# Designing a minibinder for a DUF5655 domain-containing protein

Target sequence: MSAKKTKRDRPAKRKPPTMRERPKMPPVSEEMKQWSAMLKTELIGWPQVTSRPMFGMSGMYRRKKIFAALPVTRGFDASSSIIFRFDPMPADLNQRALKEPRITPGTRWFSFEIQSTEDLRDALWWLNQAYEAAKK

Starting binder, 89 residues: MFMVEAMEDRGDESVFVAAAMGETPEELVEKFAKVVEEVEEEGKLYIQYLNLMYDGDLEELELDEVTDEEELKEALKKLEKLLKEMAER

Modelled complex:
Amino acid sequence: MSAKKTKRDRPAKRKPPTMRERPKMPPVSEEMKQWSAMLKTELIGWPQVTSRPMFGMSGMYRRKKIFAALPVTRGFDASSSIIFRFDPMPADLNQRALKEPRITPGTRWFSFEIQSTEDLRDALWWLNQAYEAAKK
Amino acid sequence: MFMVEAMEDRGDESVFVAAAMGETPEELVEKFAKVVEEVEEEGKLYIQYLNLMYDGDLEELELDEVTDEEELKEALKKLEKLLKEMAER
Repeated sequence: MSAKKTKRDRPAKRKPPTMRERPKMPPVSEEMKQWSAMLKTELIGWPQVTSRPMFGMSGMYRRKKIFAALPVTRGFDASSSIIFRFDPMPADLNQRALKEPRITPGTRWFSFEIQSTEDLRDALWWLNQAYEAAKK
Repeated sequence: MFMVEAMEDRGDESVFVAAAMGETPEELVEKFAKVVEEVEEEGKLYIQYLNLMYDGDLEELELDEVTDEEELKEALKKLEKLLKEMAER
């Protein structure tokens, strides 16, 4: 049978690849992947927590409410930061966040930069606050 | 800048389908529609949820399995509505 090569193998006309745009997000180091895995292992053990991929991160949900995202292949705004959600942010926690050099505040999403394994304890504290706020 | 990421949920894993970016909800929906139509023409269209990002805010839109053009048109209407809501926050 003669026609083994089809237009799939060699398209008659190529389209530019501009139709599948991806966001440019920071790449993630192997070390950050390990930190994210350690944090995810802890969070998955919390009541009613599940995860779902989003933008190269693990989205972390309590029931159906997202409260955090942990970088896996891509980071949100920095390669070694986790993010967590408050809606609304309690005033006392907001004051702490504003004084915390590792935190970049947003309206509802806050990032925490992890620079070493020792930072994981503080990261878990913030993640727990976001998890508690995510109960309805 | 608005961003959308379409995903297929295969049970044990979720697989990336397509993404798009735009400066307005209308622009993003137009770009996303073109990208997804290419996926549909390749016979690979299967979308179960969309991840959305705008101005540091993240949302998820759960869909009821998008596999053809009619279902895509309905999903695009839901997408545009949610993007406009995010822009108003």

The target, a DUF5655 domain-containing protein, presents a nonpolar patch that includes Pro53, Met54, Phe55, Phe76 and Trp109, bordered by Arg52 and Arg108. The binder's strands cover this patch, while its first helix meets the target's basic, proline-rich N-terminal region.

However plausible they look, all structures and binding effects here are computed, not measured. Each step mutates the reference, meaning the best design so far, and is compared with it.

## The strands and their surroundings

Problem 1. Is Met7→Trp/Asn51→Met/Glu62→Tyr bad news for binding?

Solution. Yes, predicted binding is weaker. On the binder's third strand, Met51 still lies against target Met54 and Phe55 but lacks asparagine's hydrogen bond to the Pro53 backbone. Tyr62 gives up a salt bridge to target Arg52. Trp7 gains packing on target Pro53, but the pose shifts and binder Tyr49 loses its own bond to that residue. The polar losses probably outweigh the added packing.

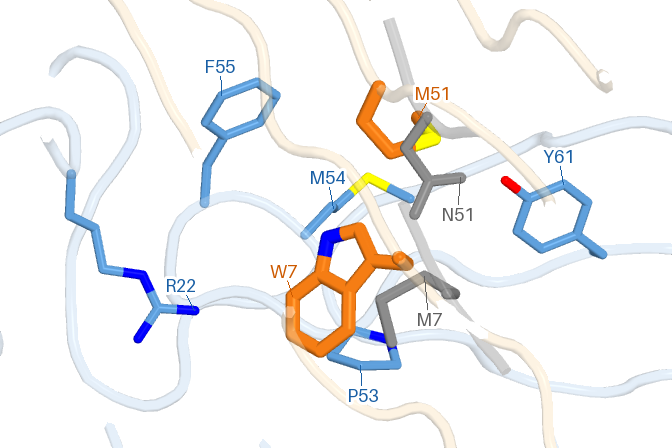
Asn51→Met and Met7→Trp near target Pro53, Met54 and Phe55, with old side chains gray, new ones orange and target residues blue. Each close-up shows one of several predicted models, with close polar atoms joined by dashes; only those that persist from model to model count as bonds in the text.

Problem 2. How does Gly56→Tyr/Leu58→Arg/Glu60→Met compare with the reference in affinity?

Solution. It is predicted to fall short, and no reliable pose emerges. Binder Leu58, on the fourth strand, had rested against target Phe55, Phe76 and Trp109, while Glu60 bonded to target Arg52 and Tyr61. Putting a charge in the nonpolar patch and removing the acid could both hurt.

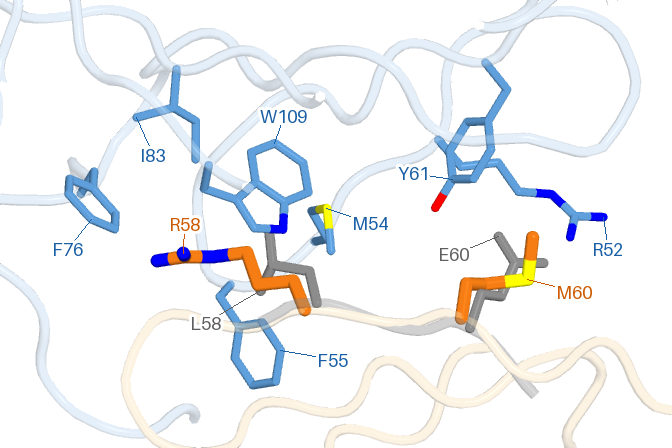
Leu58→Arg and Glu60→Met with target Arg52, Phe55, Tyr61 and Trp109.

Problem 3. Is Gln48→Asp/Leu52→Val worse at binding than the reference?

Solution. No, it is predicted to be better and becomes the reference. Both positions lie on the third strand. Residue 48 has no lasting target contact before or after, and residue 52 only grazes target Phe55. The pose shifts, but the contacts do not explain the gain.

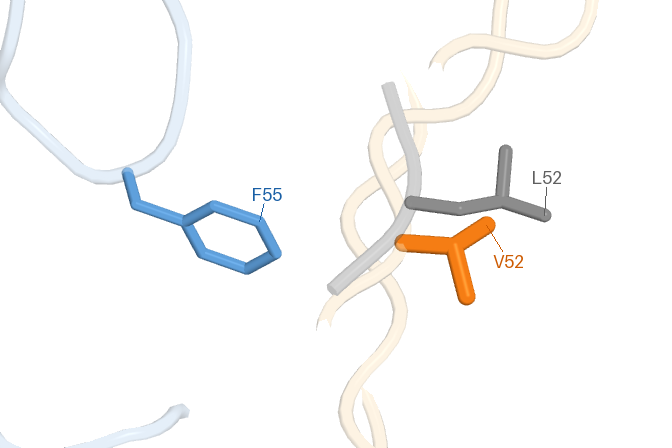
Leu52→Val beside target Phe55.

Problem 4. What happens to binding with Phe16→Leu/Tyr49→Thr/Leu58→Arg?

Solution. Predicted binding gets much weaker, and the binder's placement is uncertain. In the reference, Phe16 touches target Met19 and Arg22, Tyr49 engages target Arg52 and Pro53, and Leu58 meets target Phe55 and Trp109. With all of these disturbed, no single mutation can be blamed.

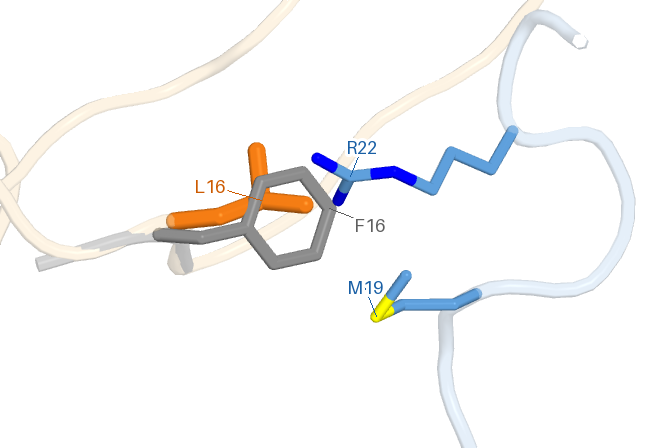
Phe16→Leu, overlaid on the reference pose, with target Met19 and Arg22.

Problem 5. Evaluate the effect of Glu38→Arg/Tyr49→Trp/Met53→His on affinity.

Solution. Computed affinity drops sharply. Trp49 stays against target Arg52 but loses tyrosine's hydrogen bond to the Pro53 backbone. The more polar His53 keeps target Phe55 and Phe76 but lets go of Met25. Arg38 finds no stable partner, and binder Asp9 loses its salt bridge to target Arg52.

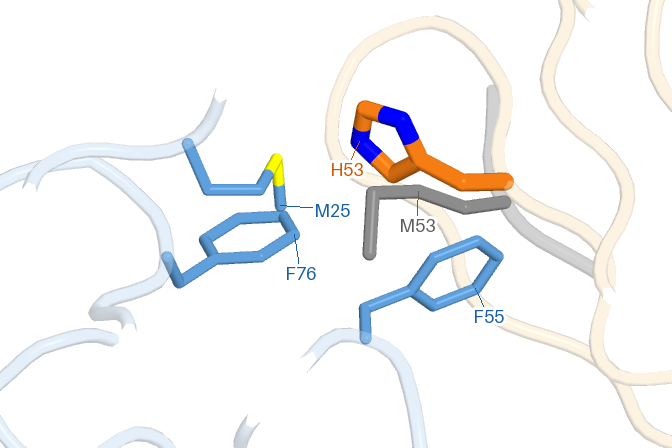
Met53→His among target Met25, Phe55 and Phe76.

Problem 6. Does Glu5→Ile/Ser14→Tyr/Glu38→Trp improve binding over the reference?

Solution. No, predicted binding declines steeply, leaving no dependable pose. Binder Glu5, on the first strand, had paired with target Arg22 and hydrogen-bonded to the Phe55 backbone, and isoleucine can do neither. Tyrosine may also crowd the spot where the small Ser14 met target Pro53.

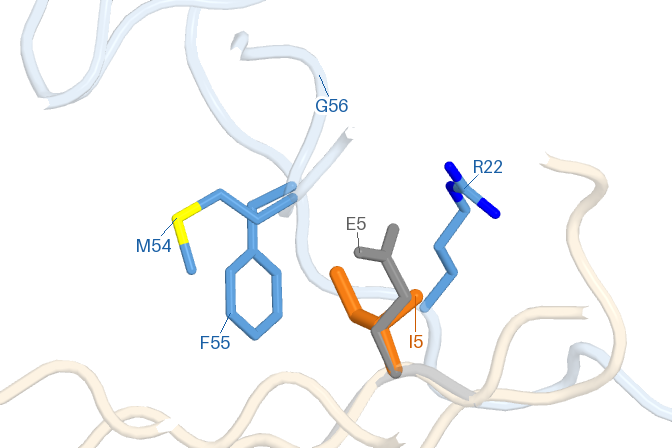
Glu5→Ile, overlaid on the reference pose, with target Arg22 and Phe55.

Problem 7. Is Tyr49→Phe/Leu58→Met bad news for binding?

Solution. Yes, it is predicted to bind far worse. Met58 reaches more of the target than leucine did, adding Met54, Met57, Phe76 and Ile83. Phe49 retains packing on target Arg52 but, lacking a hydroxyl, loses the bond to the Pro53 backbone. Either mutation could be responsible, and broader contact evidently need not mean a better fit.

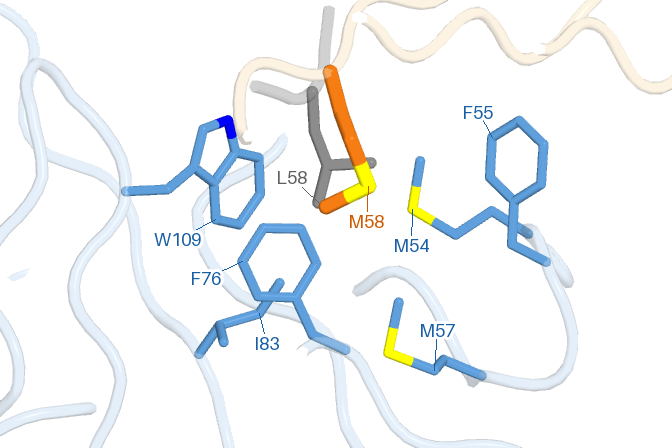
Leu58→Met among target Met54, Phe55, Met57, Phe76, Ile83 and Trp109.

Problem 8. How does Tyr49→Asp compare with the reference?

Solution. It falls far short in predicted affinity and cannot be placed reliably. This lone mutation shows that position 49 matters. Although an acid might seem suited to target Arg52, aspartate is probably too short to replace both the ring's packing and the hydroxyl's bond to Pro53.

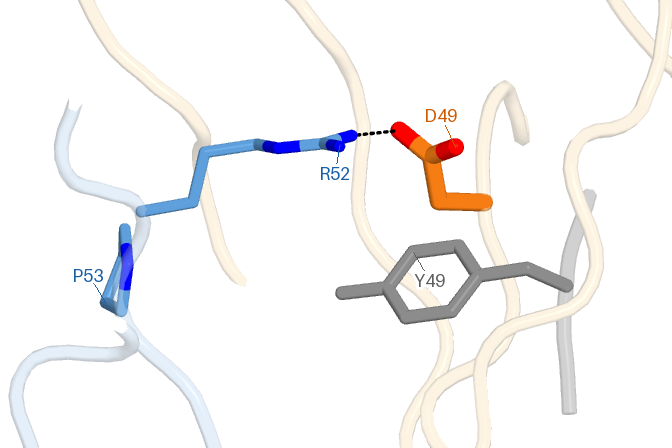
Tyr49→Asp with target Arg52 and Pro53.

## The helix and the sheet

Problem 9. Is Val35→Glu worse at binding than the reference?

Solution. No, it is predicted to be better and is carried forward. On the first helix, valine had no persistent target contact in the reference. Glutamate lies against target Arg20 and forms a salt bridge with it. Binder Glu38 and Glu42 also pair with that arginine, and Glu42 hydrogen-bonds to target Thr18. A more acidic helix face seems to suit this basic segment.

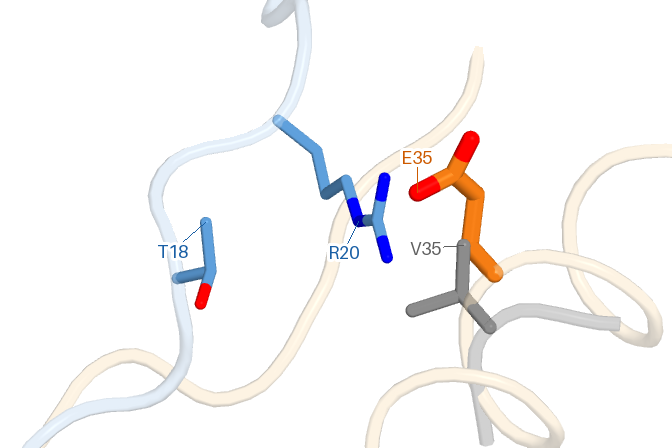
Val35→Glu near target Thr18 and Arg20.

Problem 10. What happens to binding with Met7→Ile/Leu58→Val/Glu60→Trp?

Solution. It becomes much weaker in the prediction. The shorter Val58 trades target Phe55 for Met54 while keeping Trp109. Trp60 still touches target Tyr61 but loses the hydrogen bond to it and the salt bridge to Arg52. Binder Asp9, Glu35 and Asp57 also lose polar contacts. Position 7 remains peripheral, so the fourth-strand mutations are the likelier cause.

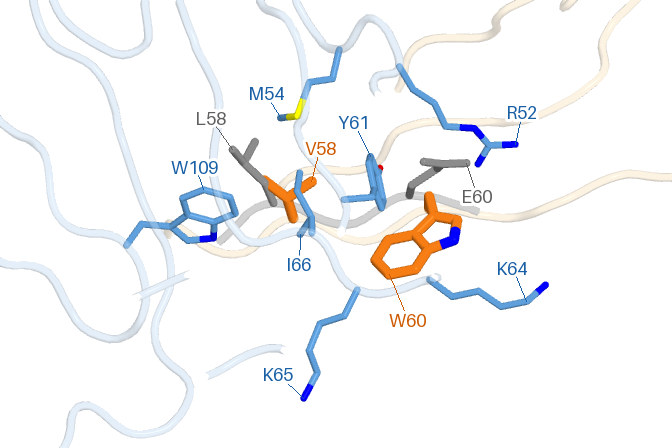
Leu58→Val and Glu60→Trp with target Arg52, Met54, Tyr61 and Trp109.

Problem 11. Evaluate the effect of Met21→Trp/Glu35→Asp/Glu62→Tyr on affinity.

Solution. Expected affinity decreases greatly, with no trustworthy pose. Tryptophan may be too bulky where Met21 met target Pro23, Asp35 may not reach target Arg20, and Tyr62 cannot form a salt bridge with target Arg52. These effects cannot be separated here.

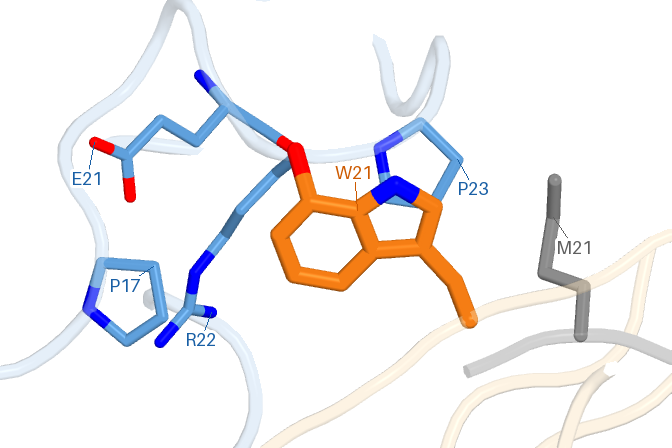
Met21→Trp near target Pro17, Glu21, Arg22 and Pro23.

Problem 12. Does Asn51→Arg/Glu59→Asp improve binding?

Solution. No, modelled binding declines severely, and the arrangement of the complex is unclear. Glu59 only brushed target Met54 and Arg85, whereas Asn51 bonded to the target's Pro53 backbone and nestled against Met54 and Phe55. A long cation at that central position is the stronger suspect.

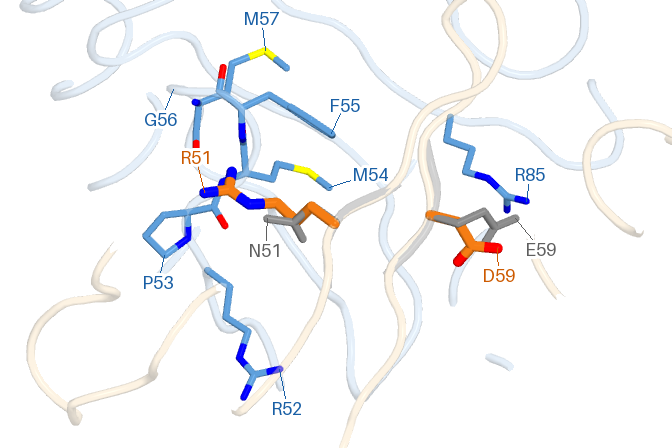
Asn51→Arg and Glu59→Asp, overlaid on the reference pose, with target Pro53, Met54, Phe55 and Arg85.

## Along the target's N-terminal region

Problem 13. Is Glu65→Gly bad news for binding?

Solution. It is predicted to be neither good nor bad, so the reference stays. This loop glutamate had salt bridges to target Arg8 and Arg10, while glycine merely skims target Lys5. Binder Asp9 gains a backbone hydrogen bond to target Arg10 as other nearby contacts lapse. The lost bridges may be worth little, or may be compensated.

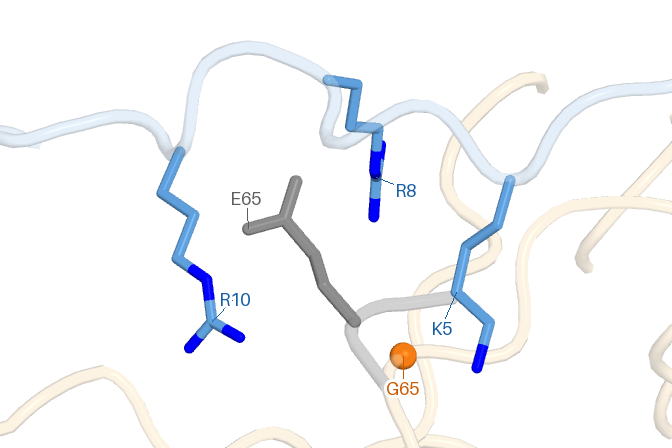
Glu65→Gly with target Lys5, Arg8 and Arg10.

Problem 14. How does Val39→Glu compare with the reference?

Solution. It matches the reference closely in predicted affinity and is not kept. Where valine had no regular partner, Glu39 pairs with target Arg14. However, binder Glu38 and Glu42 lose their bridges to target Arg20, and the binder's Arg10 approaches the target's like-charged Arg10. Gains and losses appear to cancel.

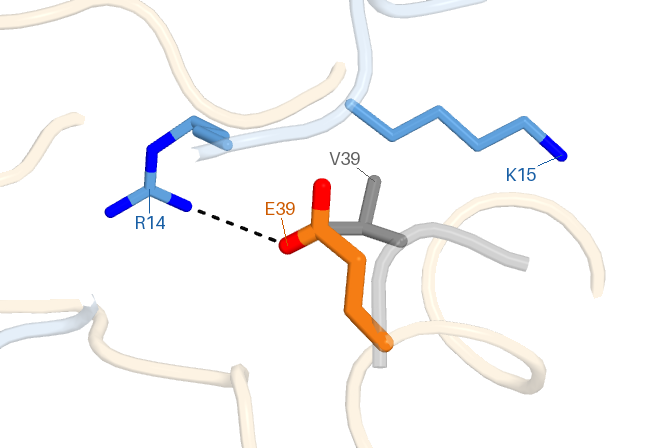
Val39→Glu with target Arg14 and Lys15, the old binder overlaid on the new pose.

Problem 15. Is Glu42→Tyr/Lys44→Tyr/Tyr46→Lys worse at binding than the reference?

Solution. No, it is predicted to be better and takes over as the reference. The pose shifts, and Tyr42 exchanges polar bonds with target Thr18 and Arg20 for packing along Lys13 to Pro16. In the following binder loop, Tyr44 keeps the backbone hydrogen bond to target Arg14, adds another hydrogen bond to it, and lies along Ala12 to Arg14. Lys46 loses most of the old tyrosine's contact, and binder Glu35 and Glu38 no longer pair with target Arg20. Broad aromatic packing plausibly outweighs these losses, though no mutation is tested alone.

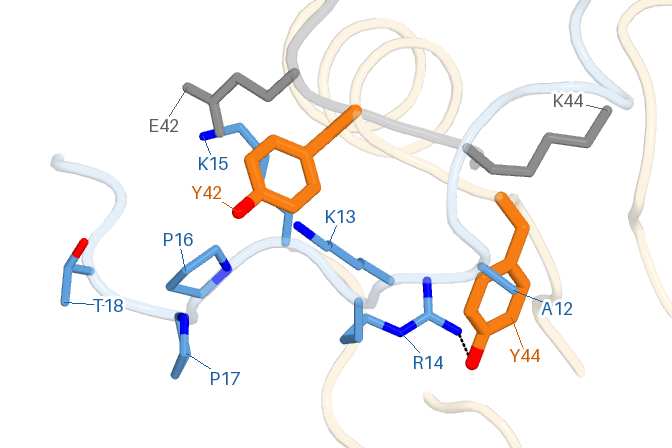
Glu42→Tyr and Lys44→Tyr along target Ala12 to Thr18.

## The central patch and its rim

Problem 16. What happens to binding with Glu5→Val/Glu40→Asp/Leu58→Glu?

Solution. Predicted binding gets far weaker, and no convincing pose remains. Glu58 puts a charge where leucine met target Met54, Phe55 and Trp109, which is probably costly. Val5 cannot reproduce glutamate's bond to the target's Phe55 backbone, and Asp40 shortens the acid that paired with target Lys7.

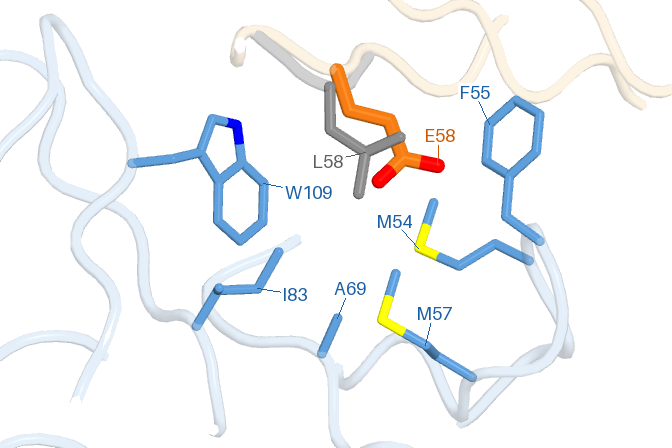
Leu58→Glu, overlaid on the reference pose, with target Met54, Phe55 and Trp109.

Problem 17. Evaluate the effect of Phe16→Tyr on affinity.

Solution. There is no discernible effect on computed affinity, and the reference is unchanged. Either ring on the second strand rests against target Pro17 and Arg22, so the hydroxyl seems simply tolerated. Binder Glu35 and Glu38 regain salt bridges to target Arg20 without evident benefit.

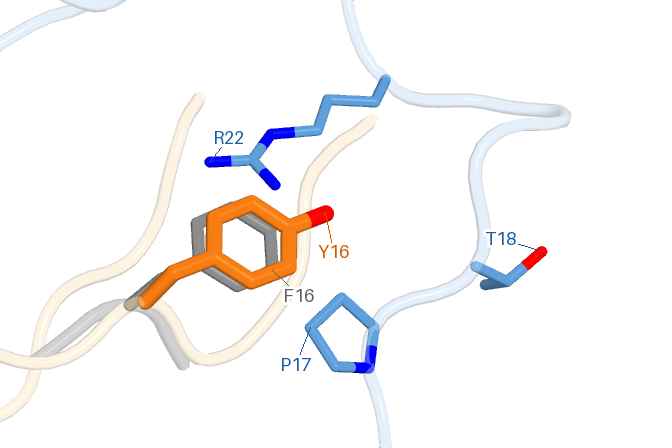
Phe16→Tyr beside target Pro17, Thr18 and Arg22.

Problem 18. Does Met7→Phe/Tyr44→Glu/Leu58→Glu improve binding?

Solution. No, predicted binding is far poorer, with the pose unresolved. Met7 had little contact to lose, but Glu44 removes the ring that lay along target Ala12 to Arg14, and Glu58 again brings an acid to the nonpolar patch. Both may contribute.

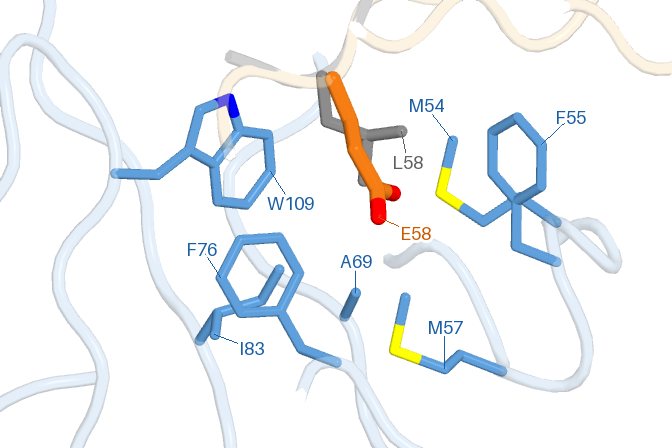
Leu58→Glu, overlaid on the reference pose, with target Phe55, Phe76, Ile83 and Trp109.

Problem 19. Is Glu40→Gln/Tyr42→Arg/Glu60→Leu bad news for binding?

Solution. Yes, the predicted loss is large. Gln40 gives up the salt bridge to target Lys7, and Arg42 leaves the target's Lys13 to Pro16 stretch, perhaps repelled by its positive charge. Leu60 still touches target Tyr61 but loses the polar bonds to it and to Arg52. The pose shifts, and binder Val39 and Tyr44 lose packing too.

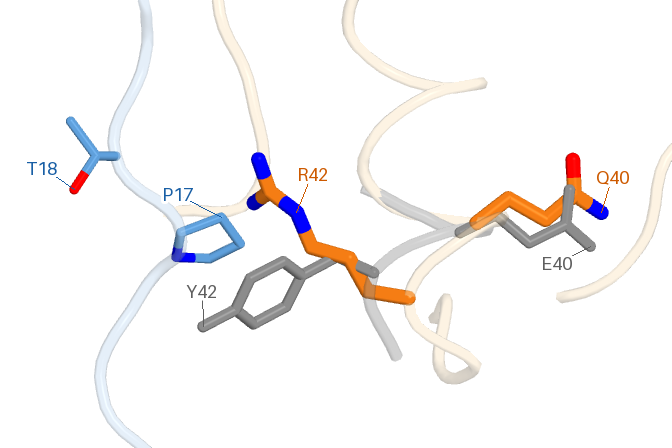
Tyr42→Arg and Glu40→Gln with target Pro17 and Thr18, the old binder overlaid on the new pose.

## The whole interface

The best design is the variant from step 15, which is predicted to bind far better than the start. It combines Gln48→Asp/Leu52→Val, Val35→Glu and Glu42→Tyr/Lys44→Tyr/Tyr46→Lys.

Final sequence: MFMVEAMEDRGDESVFVAAAMGETPEELVEKFAKEVEEVEEYGYLKIDYLNVMYDGDLEELELDEVTDEEELKEALKKLEKLLKEMAER

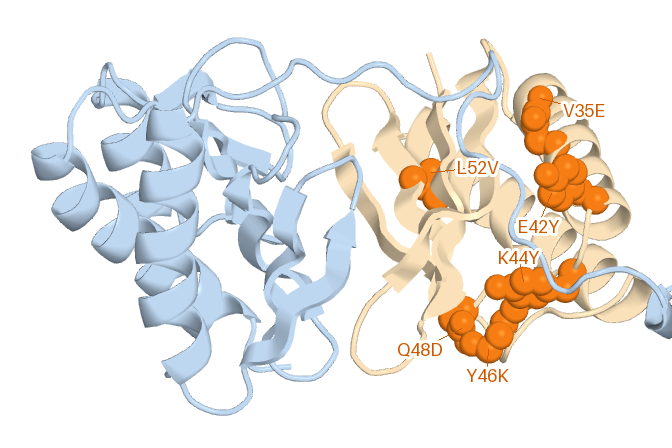
The final complex, with the target pale blue, the binder pale orange and side chains that differ from the start as orange spheres.

The predictions favor a binder sheet that combines nonpolar packing with hydrogen bonds to the target's backbone. Binder Leu58 and Met53 cover the patch around target Phe55, while binder Tyr49, Asn51 and Glu5 bond to the backbone of target Pro53 and Phe55. Acids at binder positions 9, 60 and 62 complement target Arg52. Of these positions, only 49 is tested alone, so the case for the others rests on contacts and combined mutations.

Along the target's N-terminal region, the predictions favor tyrosines at binder positions 42 and 44, introduced together with Lys46. Glutamate at 35 helps when introduced, although its salt bridge is absent from the final pose. Other salt bridges on this rim can come and go with little predicted effect.

The predictions disfavor variants that put a charge at 58, replace Tyr49 or Asn51, strip the acids from 5, 60 or 62, or swap the tyrosines at 42 and 44 for charged residues. Even methionine and valine at 58 appear only in much poorer variants, leaving leucine the best-supported choice there.